Side-chain choices for a minibinder against a GerMN domain-containing protein

This site on a GerMN domain-containing protein poses a mixed chemical problem. Its strands carry several small or branched hydrophobic residues, while its loops are rich in glycine and polar residues. A helical binder must fit both surfaces and compensate for the water it displaces from polar groups.

Target sequence: MATSASVTLFFIAEGDAGTSGPAVGCGDSAISVTSQTVTYTDPVEGALRTLLANHAAHIGQSGLRNALADARLIVDSVDRSGTTITAHLSGTLSLAGECDIPRVEQQLLLTAQQAAGTTVAITINGKTLTEALSLK

Starting binder, 74 residues: SKEDKRRFSVFNKLRKRVERFFRRALKQGKISKKKFKRLMRKVKRITKKLKKEYKDPEIIHKLFAQLFKLFFEV

Backbone model:
Amino acid sequence: MATSASVTLFFIAEGDAGTSGPAVGCGDSAISVTSQTVTYTDPVEGALRTLLANHAAHIGQSGLRNALADARLIVDSVDRSGTTITAHLSGTLSLAGECDIPRVEQQLLLTAQQAAGTTVAITINGKTLTEALSLK
Amino acid sequence: SKEDKRRFSVFNKLRKRVERFFRRALKQGKISKKKFKRLMRKVKRITKKLKKEYKDPEIIHKLFAQLFKLFFEV
């Protein structure tokens, strides 16, 4: 059954070292933003799809950074059969530098986990998120 | 404390950016004077709450998120 609702997305406030939100590796903070109304059957899939569809490097005039702007990822499935919810993504990932590793990681994890209300594991092209985010 | 001073400094920098954005939007005709006043009242309320509730990180982060959200109301 489809749901029409907003989802919570996470973007990056650079350089305030967890002052404005949960800390992100290179001295940044994660900031939640409420989306427009979107339609989904699975809230984790809906939230991740909405996040990944945003290709703007900065979010409006807020100055928030989207480290996923150049990524071309799709959500293949959300597996709820195990003890941990796992979202399987595929596609291409582009990292501008080493600080984008924690930014991408936290944008994906916080967005998925907010939608799920619990821990979510993420794979990209069959690799764990950690493996996929190693610089290649 | 150092943490409190850092928090107020970061907040005030963001608040000033939001206020400049609203003043620019008003000058450009993107928002009415009535809407501008309403948005400035929201900034004032968030600022007042931050000064009152400066000890709880979850409340502080929520207030920062509310301030960032104001960029999207134009």
């Amino acid at each position: 059954m489809a749901t029409s609702a907003s989802v919570t997305l996470f973007f990056i406030a650079e350089g305030d070292a967890g002052t404005s939100g949960p800390a992100v590796g290179c001295g940044d903070s994660a900031i939640s933003v409420t989306s427009q109304t979107v339609t989904y059957t699975d809230p984790v899939e809906g939230a991740l799809r909405t996040l990944l569809a945003n290709h703007a490097a900065h979010i409006g005039q807020s100055g928030l950074r989207n480290a996923l702007a150049d990524a071309r990822l799709i959500v293949d499935s959300v597996d709820r059969s195990g003890t941990t919810i796992t979202a399987h993504l595929s596609g291409t990932l582009s990292l501008a530098g080493e600080c984008d590793i924690p930014r991408v990681e936290q944008q994906l994890l916080l967005t998925a986990q907010q939608a799920a209300g619990t821990t979510v594991a993420i794979t990209i092209n069959g690799k764990t998120l950690t493996e996929a985010l190693s610089l290649k | 404390s150092k943490e409190d001073k850092r928090r107020f400094s970061v907040f005030n920098k963001l608040r000033k950016r939001v206020e400049r954005f609203f003043r620019r939007a008003l000058k450009q005709g993107k928002i009415s004077k009535k809407k501008f006043k309403r948005l400035m009242r929201k900034v004032k309320r968030i600022t007042k709450k931050l000064k009152k509730e400066y000890k709880d990180p979850e409340i502080i982060h929520k207030l920062f998120a509310q301030l960032f959200k104001l960029f999207f109301e134009v």

Binding has not been measured; all structures and outcomes here are computed predictions. Each design is made from the running best and compared with it. Residues belong to the binder unless assigned to the target.

1. In the computational model, does I60R+F72L tighten or loosen the complex? Result: It tightens the modelled complex, and both edits enter the running best. On helix 3, I60 only grazes target T19, whereas R60 hydrogen-bonds to its backbone. F72 rests against target V33, I59 and S62, and the smaller leucine keeps only I59. The new bond may outweigh the lost packing, but neither edit is tested alone.

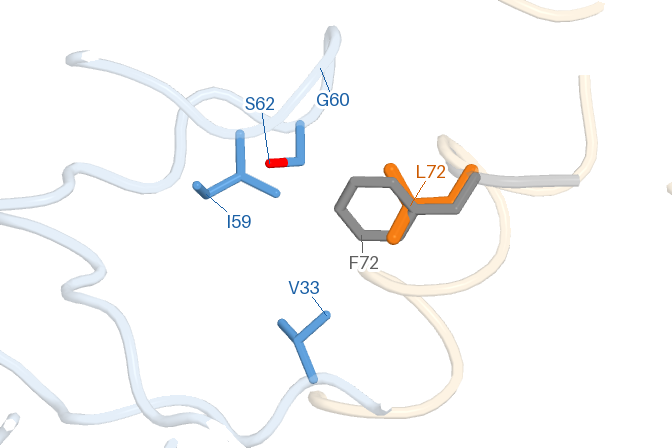
F72L beside target V33, I59, G60 and S62, with the old side chain gray, the new one orange and target residues blue. Throughout, dashed lines are the polar contacts of just the one model drawn; the text counts only contacts that most of the models share.

2. Is V10I+F68Y+F71L a predicted gain, loss or neutral change for binding? Result: A loss, so the running best stays. Position 10, on helix 1, still touches target D16 and T19. On helix 3, position 68 keeps target I31 and L64 but loses A13, and position 71 keeps target S62 but loses Q61. Thinner packing may be responsible, even though L72 picks up target S62.

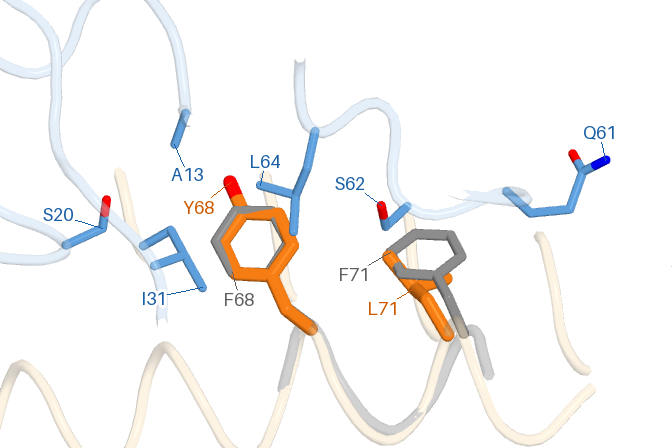
F68Y+F71L with target A13, I31, Q61, S62 and L64.

3. Does K69Q hurt or help predicted binding? Result: It helps greatly and is carried forward. K69, on helix 3, has no stable partner, whereas Q69 lies against target T34 and hydrogen-bonds to its backbone. A neutral amide can both donate and accept hydrogen bonds, which probably suits this strand better than lysine's flexible, charged tip.

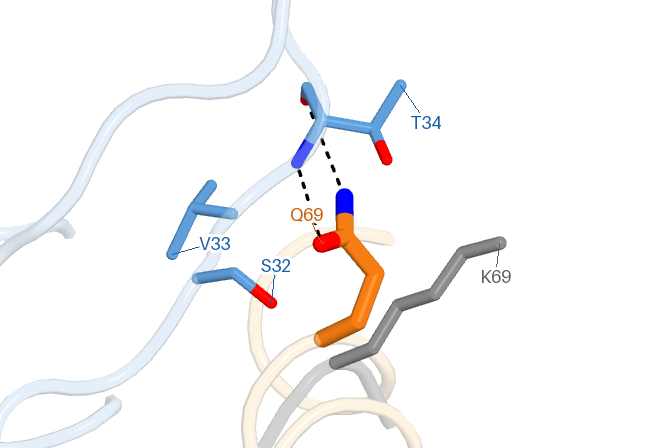
K69Q with target S32, V33 and T34.

4. What is the predicted binding outcome of F68Y? Result: No meaningful shift, and the running best keeps F68. Both rings sit against target A13, I31 and L64. The ring apparently does the work in this hydrophobic patch, with little effect from the added hydroxyl.

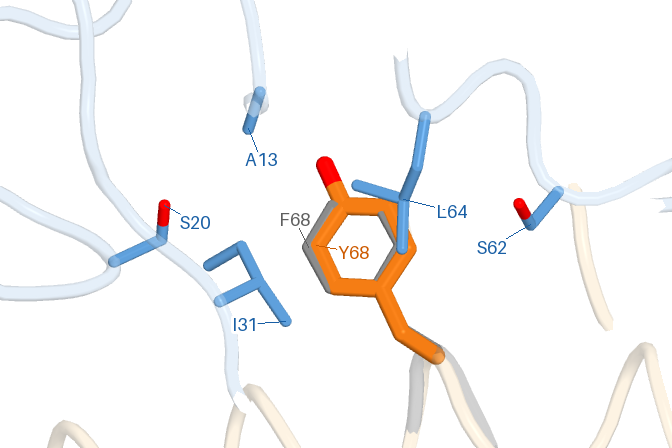
F68Y with target A13, I31 and L64.

5. In the model, does R17Y tighten or loosen the complex? Result: It loosens the modelled complex and is set aside. R17, on helix 1, hydrogen-bonds to the backbone of target S62, while tyrosine bonds to that of target Q61. Arginine's flexible, charged donor may fit this loop better than a hydroxyl on a rigid ring.

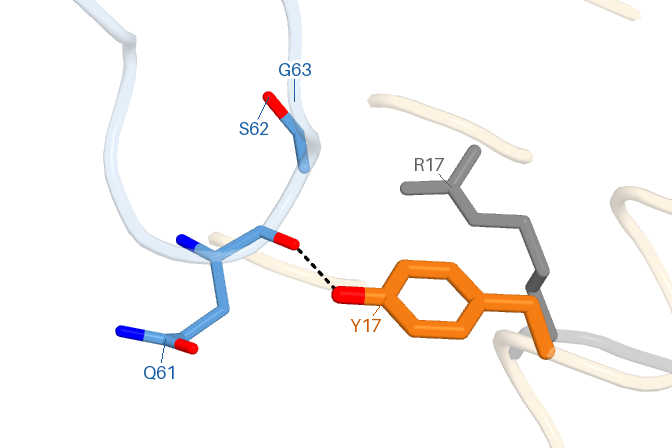
R17Y with target Q61, S62 and G63.

6. Does R6F+F71H count as a gain, loss or neutral change in computed binding? Result: A large loss, and neither edit is kept. On helix 1, position 6 trades a hydrogen bond to target T19 for packing against target D16. H71 retains target Q61 and S62 and adds a bond to the Q61 backbone. Elsewhere, L72 gains target V33 and S62, while F68 loses target A13. The missing bond at 6 or the more polar ring at 71 could each be costly.

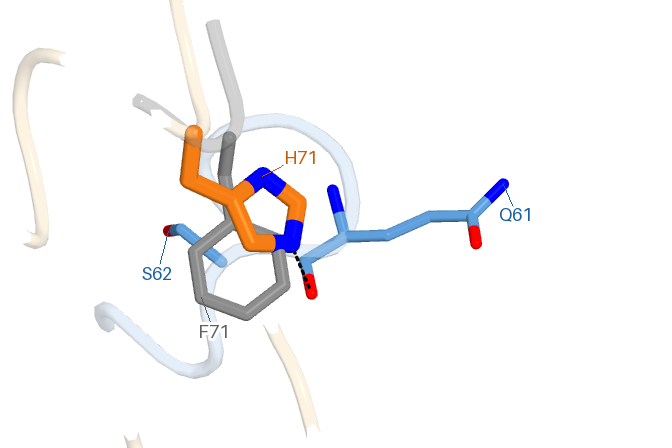
F71H with target Q61 and S62.

7. Is V10D+F68A expected to hurt or help binding? Result: It hurts predicted binding severely and is dropped. In the running best, V10 meets target D16 and T19, and F68 covers target A13, I31 and L64. The variant cannot be placed reliably, so its contacts are unknown. Plausibly, aspartate repels target D16, alanine leaves the hydrophobic patch uncovered, or both.

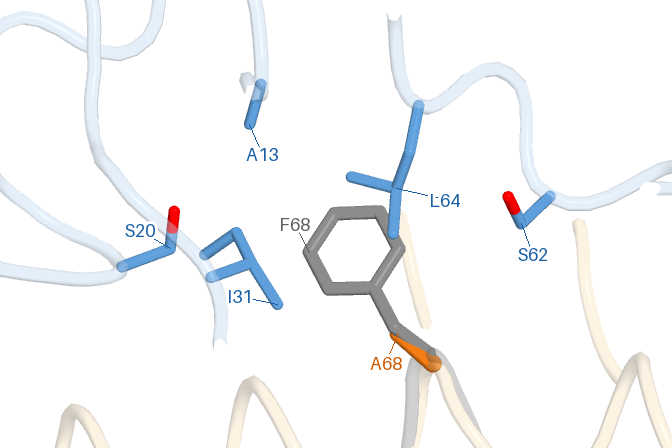
F68A laid onto the earlier design's pose, with target A13, I31 and L64.

8. What does F21Y+H61Q+A65Q do to predicted binding? Result: It reduces it sharply, so the running best stands. Either ring at 21, on helix 1, touches target Q61. On helix 3, H61 lies along target S20, G21 and P22; glutamine there loses the proline and bonds to the glycine's backbone. A65 skims target I31 and S32, whereas Q65 presses against that serine and bonds to its backbone. R17 gains a bond to target Q61 and L72 reaches target V33, but R60 loses its bond to target T19. The new bonds apparently cannot repay the altered fit.

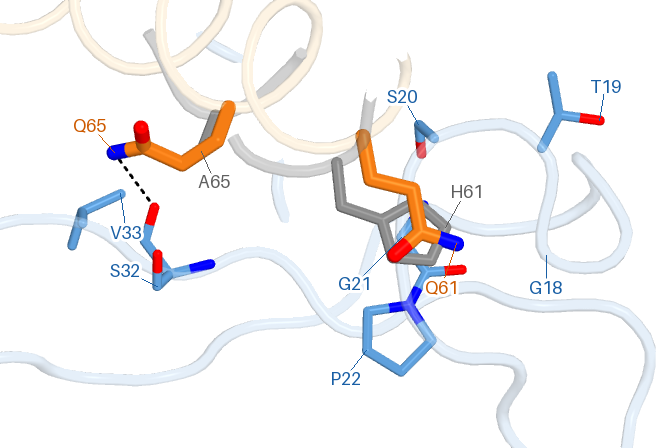
H61Q+A65Q with target S20, G21, P22 and S32.

9. Does R7I+F68Y+V74P tighten or loosen the computed complex? Result: It tightens it, and all three edits join the running best. Position 7, on helix 1, still touches target T19, and position 68 still covers target A13, I31 and L64. Loop position 74 has no lasting contact before or after. F64 loses target T19 and L72 loses target I59, so the contacts do not explain the gain. F68Y alone is neutral in design 4, which suggests a role for the other edits or the combination.

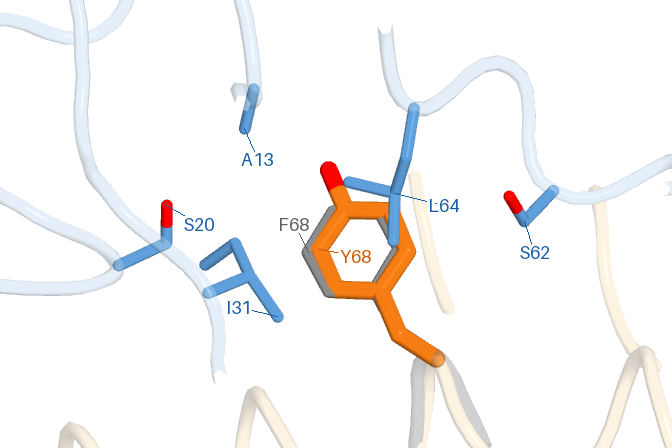
F68Y with target A13, S20, I31, S62 and L64.

10. Which label fits Q69T+F71Q for predicted binding: gain, loss or neutral? Result: Loss, by a wide margin, and the pair is discarded. The shorter T69 touches target V33 but gives up both packing and the backbone bond with target T34. Q71 keeps target Q61 and S62 and bonds to the Q61 backbone. Design 3 makes the lost strand bond a likely cause, though removing the ring at 71 may also matter.

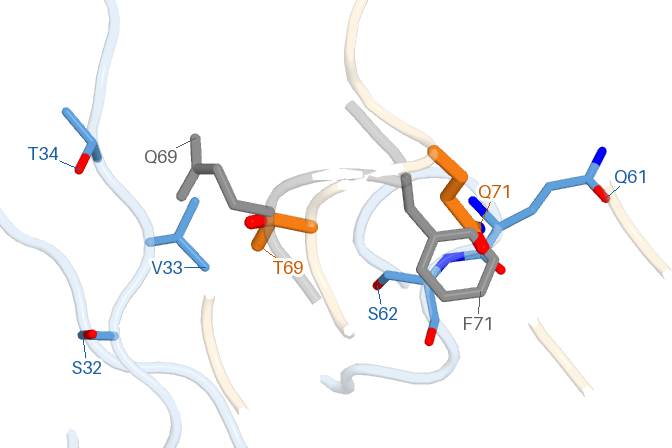
Q69T+F71Q with target V33, T34, Q61 and S62.

11. Does V10I hurt or help modelled binding? Result: Neither, so V10 stays. Both branched side chains lean on target D16 and T19, and the extra carbon finds no new partner. With design 4, this points to F71L as the likely liability in design 2, although the backgrounds differ.

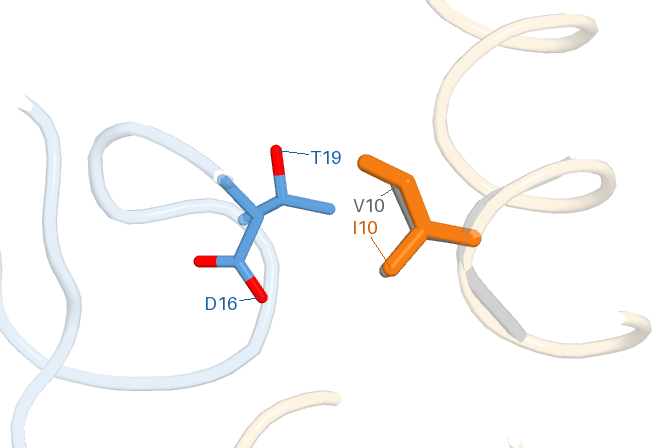
V10I with target D16 and T19.

12. What is the computed binding outcome of A65F+Y68I? Result: A large reduction, leaving the running best unchanged. Beforehand, A65 brushes target I31 and S32, and Y68 covers target A13, I31 and L64. No dependable arrangement emerges for the variant. Phenylalanine may crowd the strand, and isoleucine may fail to replace a broad ring.

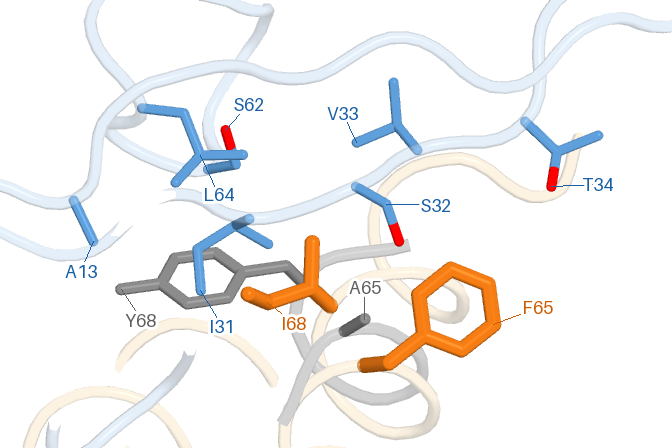
A65F+Y68I with target A13, I31, S32 and L64.

13. In the model, does Y68H tighten or loosen the complex? Result: It loosens the modelled complex, so Y68 stays. Histidine keeps target I31 and L64 but no longer reaches A13. Smaller and more polar than phenylalanine or tyrosine, it probably covers this patch less well.

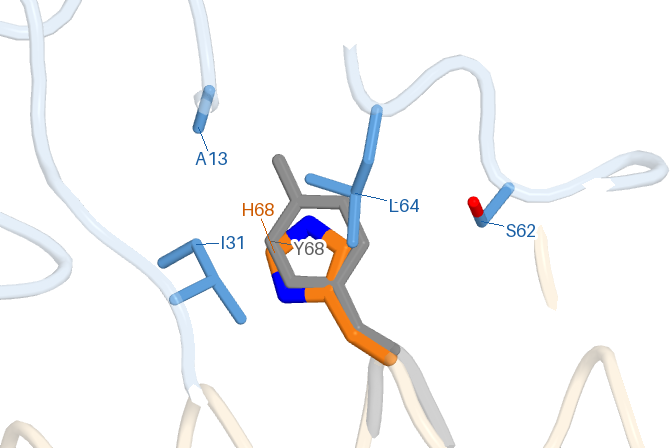
Y68H with target A13, I31, S62 and L64.

14. Is R6T+R17Y a gain, loss or neutral change in expected binding? Result: A loss, and neither edit is retained. Position 6 only grazes target T19 with either residue. Y17 again shifts the backbone bond from target S62 to Q61. Y68 loses target A13, while L72 gains target V33 and I59. The resemblance to design 5 suggests that R17Y contributes.

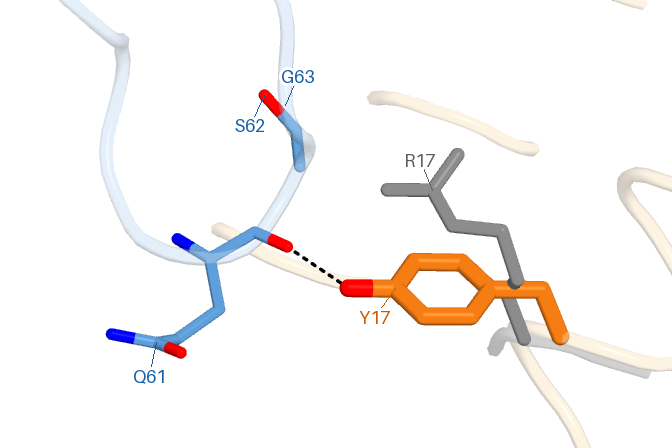
R17Y beside target Q61, S62 and G63.

15. Does V10T+L26Y+E53Y hurt or help predicted binding? Result: Neither, and the running best stays. Threonine, similar in shape to valine, preserves the contacts with target D16 and T19. Positions 26, on helix 1, and 53, on helix 2, make no persistent target contact in either form.

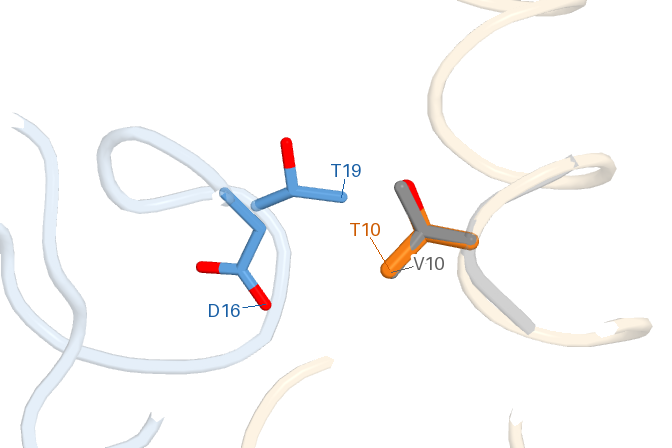
V10T with target D16 and T19.

16. What is the modelled binding outcome of F21V? Result: No meaningful shift, so F21 remains. Valine still meets target Q61, and L72 regains target I59. An aromatic ring appears unnecessary at 21.

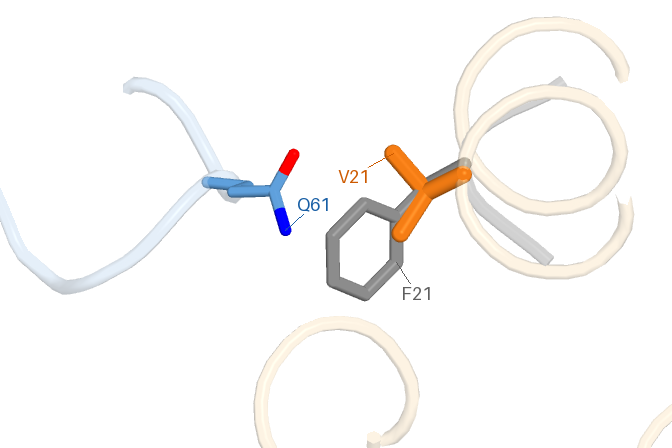
F21V with target Q61.

17. Does A25L tighten or loosen the predicted complex? Result: Neither; it fares about the same and is not kept. Position 25, on helix 1, has no regular target partner with either side chain. L72 gains target V33 and I59 without evident benefit.

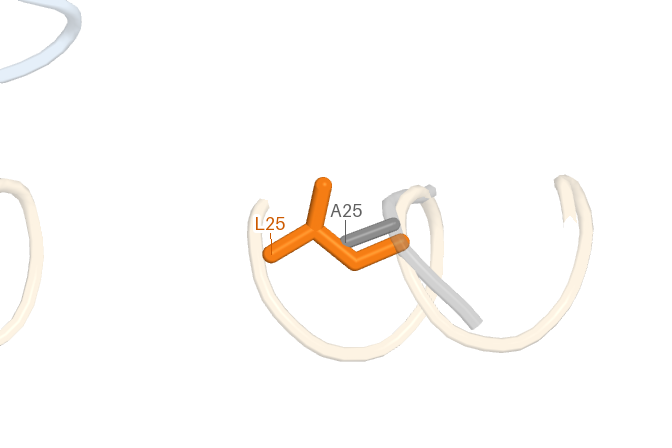
A25L, with no target residue close enough to draw.

The overall best is design 9, which carries R7I+I60R+F68Y+K69Q+F72L+V74P. It has a confidently modelled interface and is predicted to bind far better than the start.

Final sequence: SKEDKRIFSVFNKLRKRVERFFRRALKQGKISKKKFKRLMRKVKRITKKLKKEYKDPEIRHKLFAQLYQLFLEP

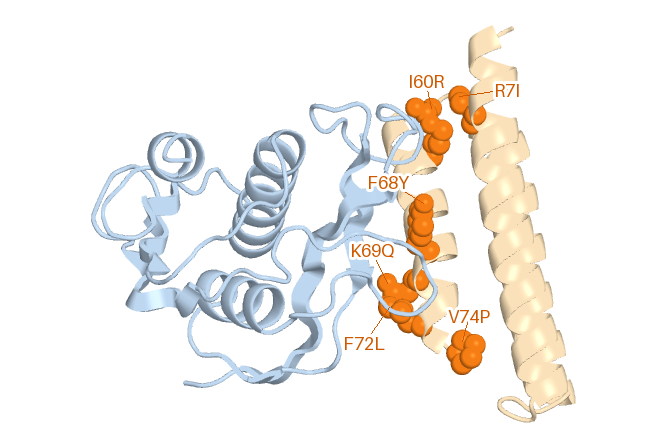
The final complex, with the target pale blue, the binder pale orange and side chains that differ from the start as orange spheres.

The predictions favor an interface carried mainly by helix 3, combining aromatic packing with hydrogen bonds to the target's backbone. The clearest preferences are glutamine at 69 for target T34, phenylalanine or tyrosine at 68 for target A13, I31 and L64, and arginine at 17, on helix 1, for target S62. Combined edits give less certain support to R60 at target T19, H61 along target G18 to P22, F71 against target Q61 and S62, and a small residue at 65. Position 10 accepts valine, isoleucine or threonine, and position 21 tolerates valine.

The predictions disfavor tyrosine at 17 and smaller side chains at 68. More tentatively, they argue against an acid at 10, bulk at 65 and replacing the phenyl ring at 71. An added hydrogen bond appears most useful when the existing packing and bonds survive it.